Side-chain swaps in a nanobody against UPF0235 protein E3J70_07340

The target is UPF0235 protein E3J70_07340 from Candidatus Heimdallarchaeota archaeon.

Target sequence: MVLRDTISESENNVVLQLQVKPNSKKQEIIVDSFDKKITVFVKAQPDKGKANKELLKFMAKILEKTTSDISIVAGQTSRDKTIIVRNDSKQNVERKILEFERQ

Starting nanobody, numbered sequentially rather than by an antibody scheme: QVQLVESGGGLVQAGGSLRLSCAASGFTFSNLIYRWYRQAPGKEREWVAAIEVAYDSTYYADSVKGRFTISRDNAKNTVYLQMNSLKPEDTAVYYCNVGELDDGVIDPEYWGQGTQVTVSA

Folding the sequences together gives this model.
């Protein structure tokens, strides 16, 4: 059984579960609404330092935040990552992700 | 040398409680994040909870939210996981992890050896 809590709240912060695909031709974000899975494609090689930095910058762009508003709290060496978005709501984060994906 | 030692695991009946401890030593870092992970037999290790020391902010996986509490004691350099309303599916080896948070990325990371938690029906 797969847990389906891709976006949740903790106090005034949002917890996101992401799959990250490095070494891609372009940056993309794809939402599977049925399974509530979010996949983020980044260009950087799987060198986790570079891919993680690119991931944070791309997520900050999508969410209209700065990189200091976002942290990877789990999965630093894994493609399955947990990130925190500070001072936001589940509804606003989900809306911005879906709006960006449709562009 | 950075060392992490977990303790407090054991056998408990469903509905019961346990408190895990993670004693840390050898740190000189100021911007730390502590995390608990767990791994059940035949399953991938999964994140459970985190605490950012600088902000005293806590975060939980949805499967444990409302039942588990992560906390710390700065004087003892120890992080705790209070586990209430335990379920058989909480059965796993629990690992403590710590690292320095640098611009949203954690590096280096240090792991404990783990402590077994078994929840009987």
């Amino acid at each position: 059984m797969v847990l389906r809590d891709t976006i949740s709240e903790s106090e005034n912060n949002v917890v996101l579960q992401l799959q990250v695909k490095p070494n891609s031709k372009k940056q993309e974000i794809i939402v599977d609404s049925f399974d509530k899975k979010i996949t983020v494609f980044v260009k950087a090689q799987p060198d986790k330092g570079k891919a993680n930095k690119e991931l944070l910058k791309f997520m900050a762009k999508i969410l209209e935040k700065t990189t200091s508003d976002i942290s990877i709290v789990a999965g630093q060496t894994s493609r399955d990552k947990t990130i925190i978005v500070r001072n936001d709501s589940k509804q606003n984060v989900e809306r911005k992700i879906l709006e960006f994906e449709r562009q | 040398q950075v060392q992490l030692v977990e303790s407090g695991g054991g056998l408990v009946q469903a509905g019961g409680s346990l408190r895990l401890s993670c004693a840390a030593s050898g740190f000189t870092f100021s911007n730390l994040i502590y995390r608990w992970y767990r791994q059940a037999p035949g399953k991938e290790r999964e994140w459970v909870a985190a605490i950012e020391v600088a902000y005293d902010s806590t975060y939980y996986a949805d499967s444990v939210k409302g039942r588990f509490t992560i906390s710390r004691d700065n004087a003892k350099n120890t992080v705790y996981l209070q586990m209430n309303s335990l379920k058989p599916e909480d059965t796993a080896v629990y690992y403590c992890n710590v690292g320095e948070l640098d611009d949203g990325v954690i590096d280096p990371e240090y792991w404990g050896q783990g402590t077994q938690v078994t929840v009987s029906a």

Every structure and every shift in binding described here comes from computation, not measurement.

The first variant is p.Ile106Pro, in the binder's CDR3 loop, where Ile106 rests against target Gln76. Predicted binding is reduced. The variant cannot be placed reliably on the target, so contacts offer no explanation. Proline restricts the backbone, and its effect probably depends on the surrounding loop.

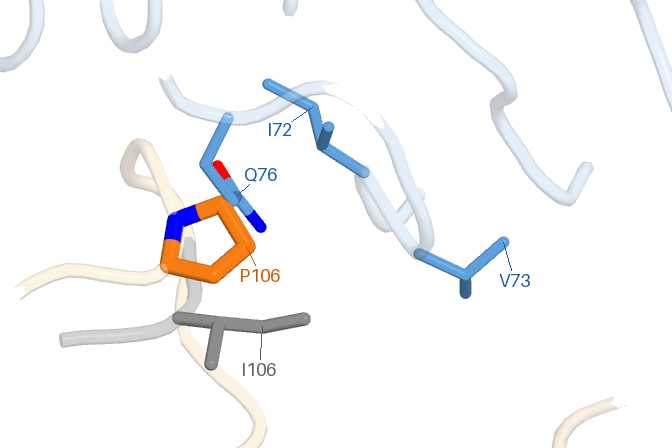
The p.Ile106Pro swap, overlaid on the earlier pose, with the old side chain gray, the new one orange and target Ile72, Val73 and Gln76 blue. Here and below, any dashes link polar atoms that lie close in one sampled model; only those that persist from model to model count as bonds in the text.

In p.Arg35Lys + p.Gly104Lys, both original residues hydrogen-bond to the target's backbone: Arg35 of CDR1 at Val73, and Gly104 of CDR3, through its own backbone, at Ile72. This variant is predicted to bind more weakly, and its placement is uncertain. Lysine keeps arginine's charge but not its forked hydrogen-bonding group, and adds bulk where glycine has none, so either swap could be responsible.

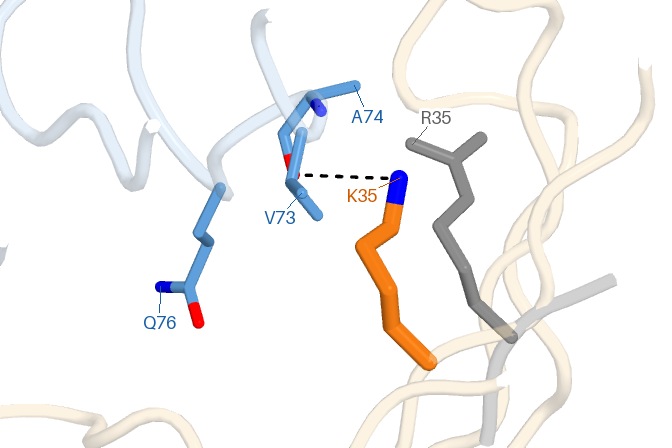
The p.Arg35Lys swap beside target Val73, Ala74 and Gln76.

The pair p.Gly104Gln + p.Ile106Glu alters the glycine bonded to target Ile72 and the isoleucine lying against target Gln76. Predicted binding is reduced, and no dependable arrangement emerges. A side chain at 104 may disturb the backbone pairing, or a charge at 106 may suit the packing poorly.

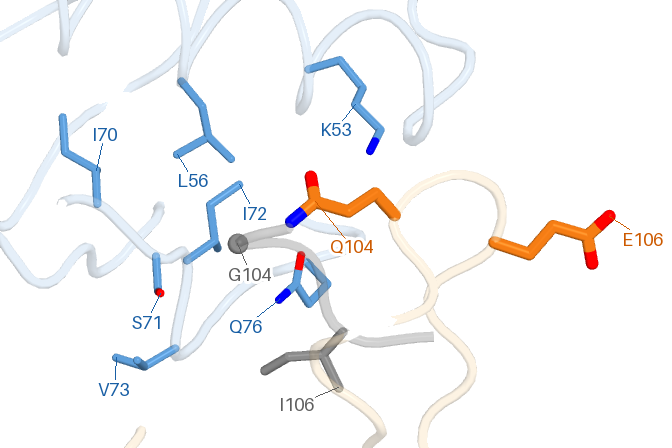
The p.Gly104Gln + p.Ile106Glu swaps, overlaid on the earlier pose, with target residues including Ile72, Val73 and Gln76.

Next comes p.Tyr59Glu + p.Asp103Asn. Tyr59 of CDR2 lies against target Asn13 and Ile84, while Asp103 of CDR3 only grazes target Leu56 and Thr67. The variant is predicted to bind far more weakly. Its contacts cannot be trusted, but replacing an aromatic ring with a charge beside a hydrophobic residue is a plausible cost.

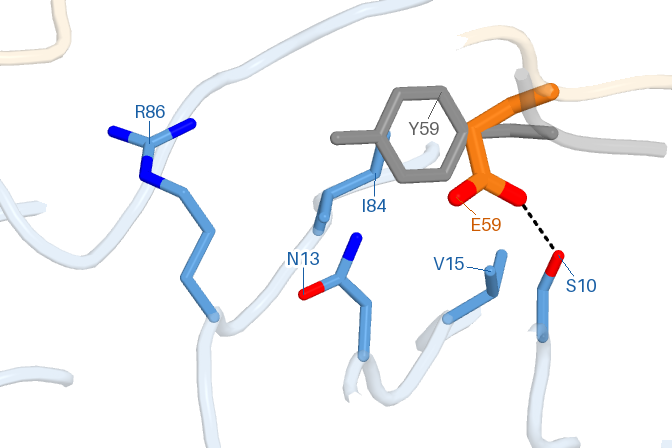
The p.Tyr59Glu swap among target Ser10, Asn13, Val15, Ile84 and Arg86.

With p.Leu101Arg + p.Ile106Val, CDR3 changes at a leucine that brushes target Ser71, Ile72 and Arg86, and at the isoleucine on target Gln76. The result is reduced predicted binding, with no well-defined complex. The new arginine might repel target Arg86, and valine offers less packing surface.

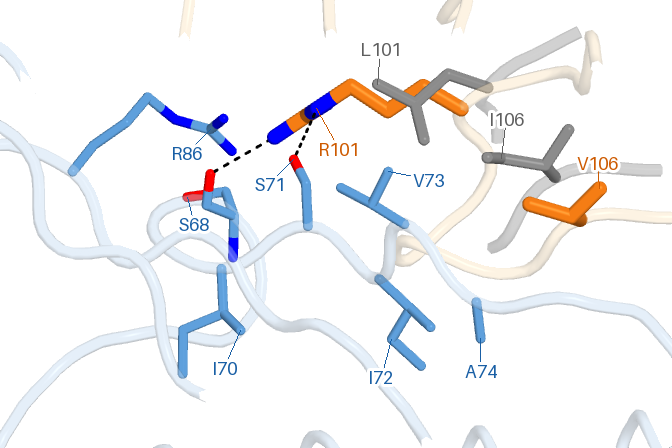
The p.Leu101Arg + p.Ile106Val swaps with target residues including Ser71, Ile72 and Arg86.

The variant p.Tyr59Gln + p.Gly104Arg replaces the ring on target Asn13 and Ile84 and the glycine paired with target Ile72. Predicted binding is greatly reduced. The binding geometry is unresolved, though the outcome fits a need for the ring, the glycine or both.

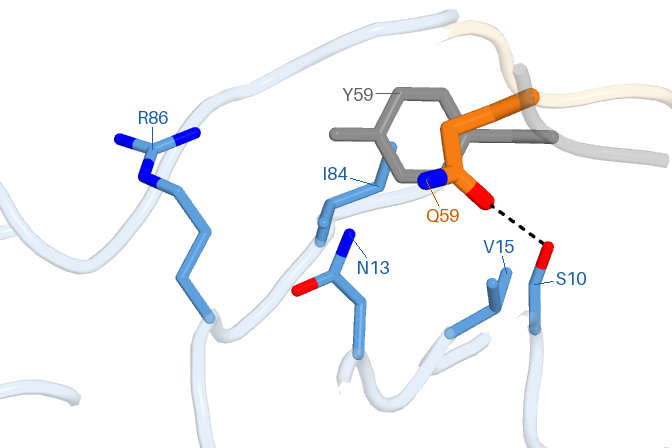
The p.Tyr59Gln swap among target Ser10, Asn13, Val15, Ile84 and Arg86.

In CDR1, p.Phe29Ser removes a ring that has no lasting contact with the target. Predicted binding is essentially unchanged, and the starting design remains the incumbent. Ser29 makes no steady contact either. Elsewhere, binder Tyr55 meets target Arg86, binder Val105 meets target Lys53 and binder Tyr59 hydrogen-bonds to target Asn13, so extra modelled contacts need not bring a gain.

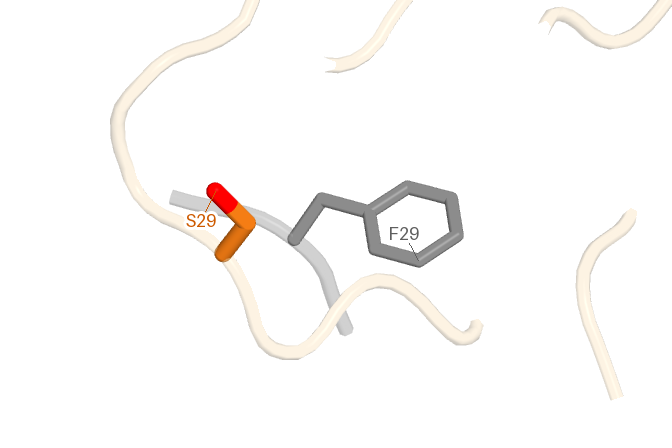
The p.Phe29Ser swap, with no target residue near enough to draw.

Both residues changed by p.Leu101Thr + p.Val105His touch the target lightly, Leu101 at target Ser71, Ile72 and Arg86, and Val105 at target Asn52, Leu56 and Gln76. The pair is predicted to bind more weakly. Without a reliable pose, one can only suspect that at least one site prefers a hydrophobic side chain.

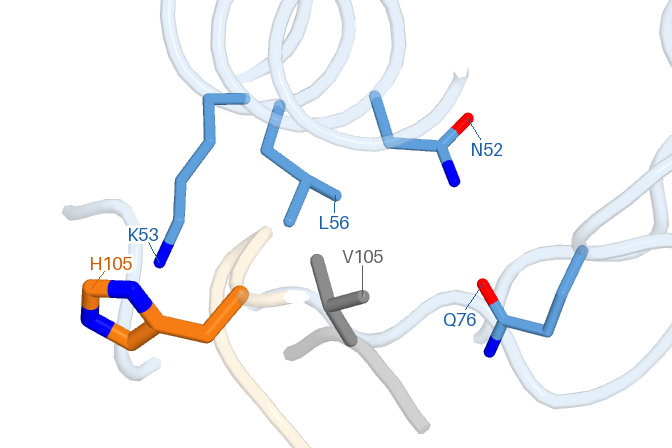
The p.Val105His swap, overlaid on the earlier pose, near target Asn52, Lys53, Leu56 and Gln76.

On its own, p.Leu101Met changes the leucine that skims target Ser71, Ile72 and Arg86. Predicted binding is improved, and this variant becomes the incumbent. Met101 settles against target Ser71, and binder Tyr55 against target Arg86. Methionine is hydrophobic but unbranched, which may let it fit a surface that leucine scarcely reaches.

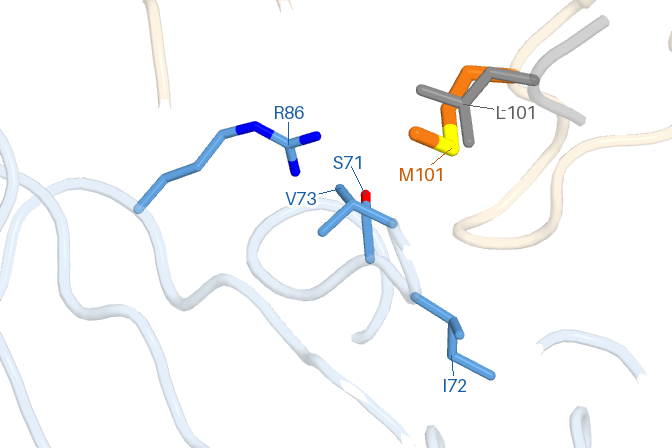
The p.Leu101Met swap beside target Ser71, Ile72, Val73 and Arg86.

On that background comes p.Ile106Pro + p.Asp107Val. Ile106 now only grazes target Ile72, Val73 and Gln76, and Asp107 has no steady partner. The variant is predicted to bind more tightly, and both swaps are kept. Pro106 sits against target Ile72 and Gln76, its backbone hydrogen-bonding to the latter, which Val107 also touches. Binder Arg35 and Glu52 gain hydrogen bonds to target Gln76 and Ser71 respectively, and binder Tyr59 reaches target Val73, although Met101 loses its packing. The same proline reduces predicted binding in the starting design, so Val107, Met101 or both probably change how the loop accommodates it.

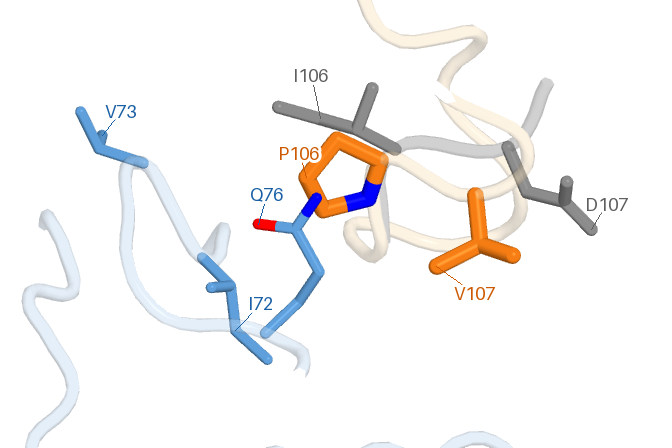
The p.Ile106Pro + p.Asp107Val swaps with target Ile72, Val73 and Gln76.

In p.Arg35Trp + p.Tyr55His, the outgoing arginine bonds to target Gln76 and the Val73 backbone, and the CDR2 tyrosine leans on target Arg86. Predicted binding is reduced. Trp35 lies against target Val73 and Ala74 without those bonds, and His55 holds no steady contact. New packing, including binder Tyr37 on target Ala74, apparently cannot repay the losses.

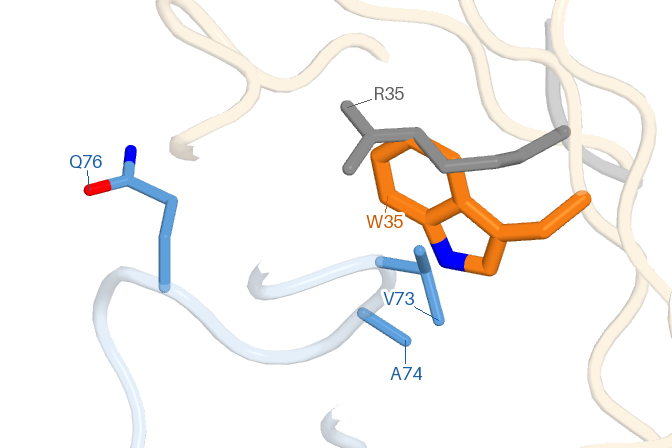
The p.Arg35Trp swap beside target Val73, Ala74 and Gln76.

The variant p.Phe29Ser + p.Val105Ile changes the noncontacting CDR1 ring and a CDR3 valine resting on target Asn52. Predicted binding is improved, making this the incumbent. Ile105 spreads across target Asn52, Lys53 and Leu56, all in a helix, though binder Asp102 loses a salt bridge to target Lys53. Ser29 still has no steady partner and is neutral alone in the starting design, so isoleucine's extra hydrophobic surface is the likelier cause.

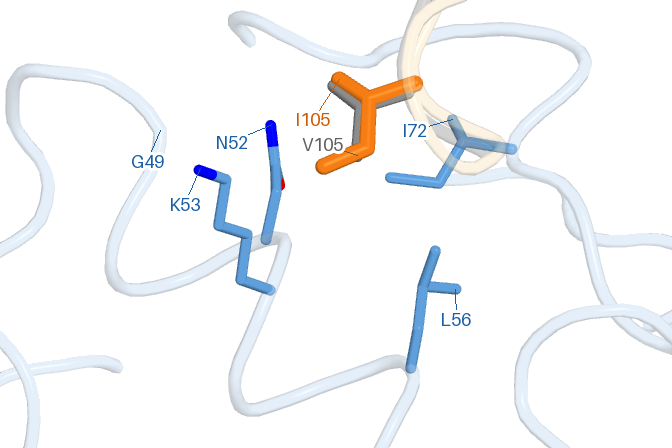
The p.Val105Ile swap among target Gly49, Asn52, Lys53, Leu56 and Ile72.

Next, p.Tyr55Gln + p.Pro106Ser replaces the tyrosine on target Arg86 and the proline on target Ile72 and Gln76. This design is predicted to bind much more weakly. Gln55 hardly reaches target Arg86, while Ser106 touches and hydrogen-bonds to target Gln76 but leaves Ile72. These polar side chains seem unable to replace the packing of one or both rings.

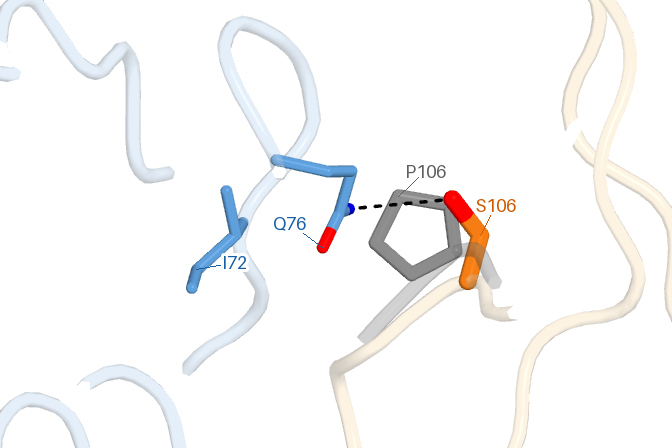
The p.Pro106Ser swap with target Ile72 and Gln76.

With p.Tyr55Gly + p.Ile105Lys, the tyrosine on target Arg86 changes along with the isoleucine on target Asn52, Lys53 and Leu56. Predicted binding is sharply reduced. Gly55 has no lasting contact, Lys105 merely brushes target Gly49, and the binder shifts, losing the bond from its Gly104 to target Ile72. The missing ring and repulsion from target Lys53 could both contribute.

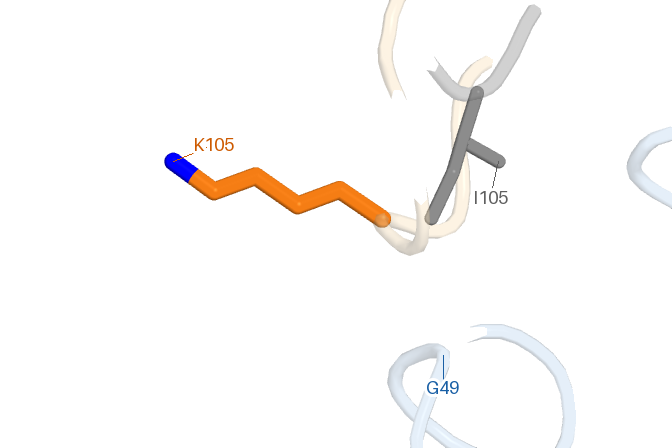
The p.Ile105Lys swap near target Gly49, with the old binder overlaid on the new pose.

The single swap p.Arg35Glu reverses the charge of the residue bonded to target Gln76 and the Val73 backbone. It is predicted to bind more weakly. Glu35 touches target Val73 but makes neither bond, and binder Pro106 loses its bond to target Gln76. Glutamate is shorter and normally cannot donate side-chain hydrogen bonds, which suggests that arginine's reach and donor groups matter here.

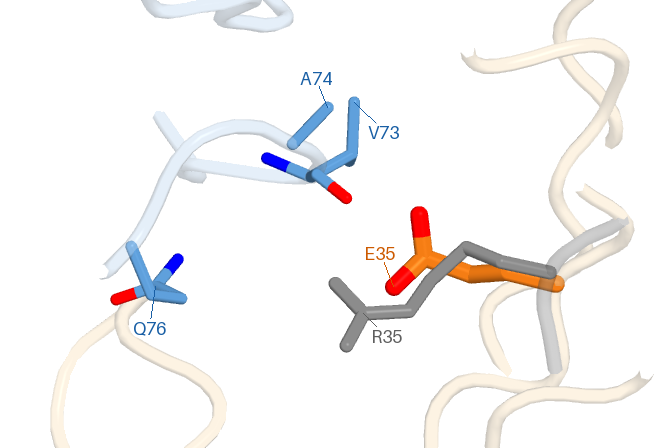
The p.Arg35Glu swap beside target Val73, Ala74 and Gln76.

In p.Ser57Ala + p.Pro108Glu, the CDR2 serine just reaches target Asn13, and the CDR3 proline has no steady contact. Predicted binding is improved, and both swaps join the incumbent. Neither new residue gains a contact. Instead, binder Tyr55 and Tyr59 hydrogen-bond to target Arg86 and binder Trp47 meets target Val73, while Pro106 loses its bond to target Gln76. The effect may be indirect, through loop shape, and the contacts do not reveal which swap matters.

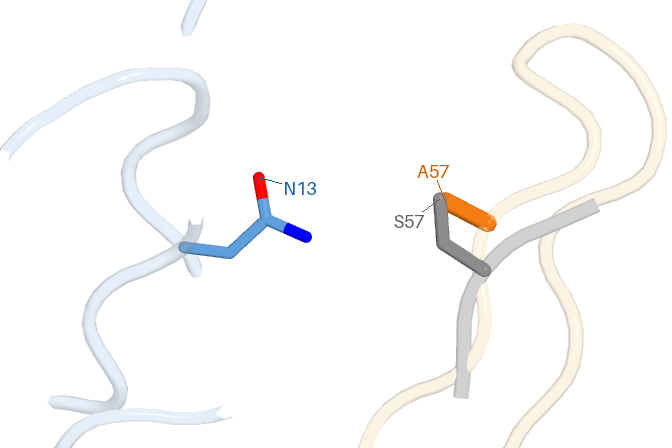
The p.Ser57Ala swap next to target Asn13.

The pair p.Arg35His + p.Met101Asn exchanges the arginine bonded to target Val73 and Gln76 and a methionine now only skimming target Ser71 and Ile72. Predicted binding is greatly reduced. His35 rests on target Val73 and Ala74, and Asn101 bonds to the target's Ile72 backbone, but binder Tyr55 loses its bonds to target Ser68 and Arg86. The new interactions probably cannot make up for those of Arg35 and Tyr55.

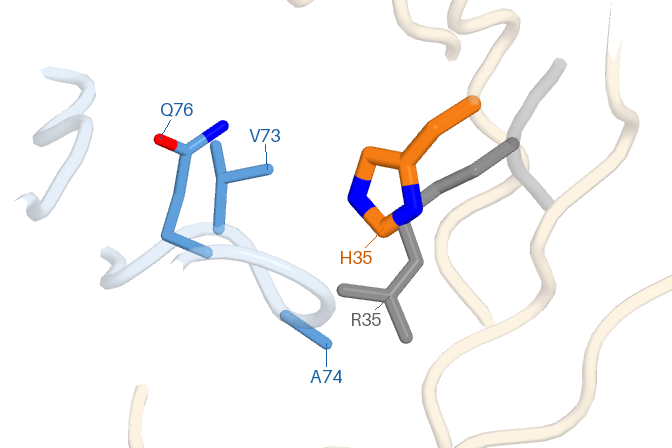
The p.Arg35His swap beside target Val73, Ala74 and Gln76.

The variant p.Ala57Ser + p.Pro106Ile restores two starting residues, replacing an alanine that grazes target Asn13 and the proline on target Ile72 and Gln76. It is predicted to bind far more weakly. Ser57 touches as lightly as alanine, while Ile106 moves onto target Val73. Binder Ile105 loses target Ile72, and binder Trp47 loses target Val73. Proline may organize this version of CDR3, although the two swaps are not separated.

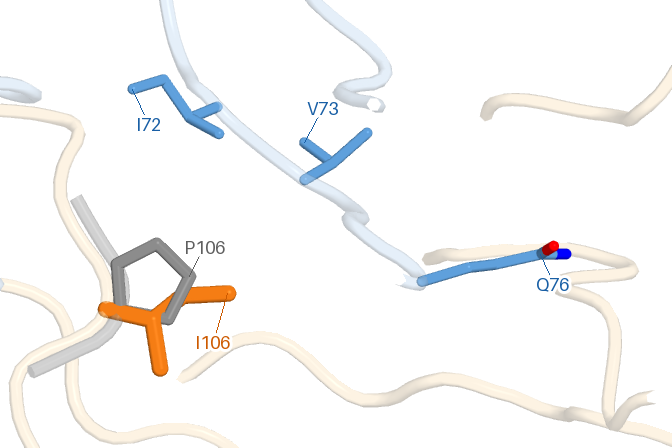
The p.Pro106Ile swap with target Ile72, Val73 and Gln76.

The best design overall carries p.Phe29Ser + p.Ser57Ala + p.Leu101Met + p.Val105Ile + p.Ile106Pro + p.Asp107Val + p.Pro108Glu. It is predicted to bind far more tightly than the start, with a confidently modelled interface.

Final sequence: QVQLVESGGGLVQAGGSLRLSCAASGFTSSNLIYRWYRQAPGKEREWVAAIEVAYDATYYADSVKGRFTISRDNAKNTVYLQMNSLKPEDTAVYYCNVGEMDDGIPVEEYWGQGTQVTVSA

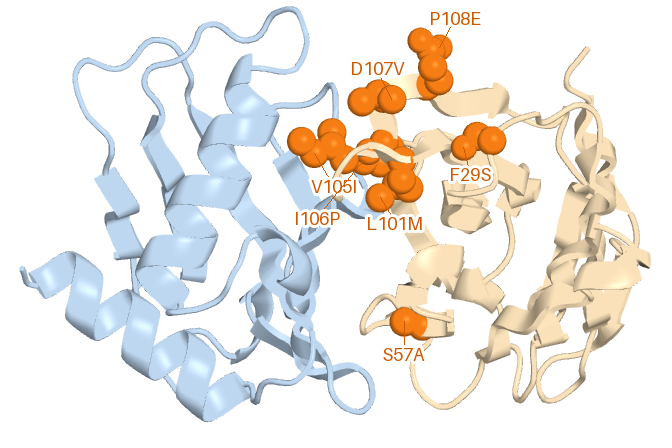
The whole final complex, with the target pale blue, the binder pale orange and side chains that differ from the start as orange spheres.

The predictions favor a binder that grips the target's strand from Ser71 to Ala74 and the nearby loop residue Gln76. Binder Gly104 pairs backbone to backbone with target Ile72, and binder Ile33 and framework Trp47 cover target Val73. Binder Arg35 hydrogen-bonds to the target's Val73 backbone and, like binder Glu109, to target Gln76. Every variant that replaces Arg35 has reduced predicted binding, though only glutamate is tried alone.

Around target Arg86, the favored binder residues are Glu52, which forms a salt bridge, and tyrosines at 55 and 59, which combine ring packing with hydrogen bonds. Against the target's helix, the preference is for a hydrophobic side chain at binder position 105, best met by isoleucine. Methionine is favored at 101, and proline at 106 only in the company of Met101 and Val107.

The predictions argue against losing either tyrosine, adding a long side chain at 104, or placing polar or charged residues at 101 and 105. These warnings rest on paired swaps, so each is less certain than the case for keeping arginine at 35.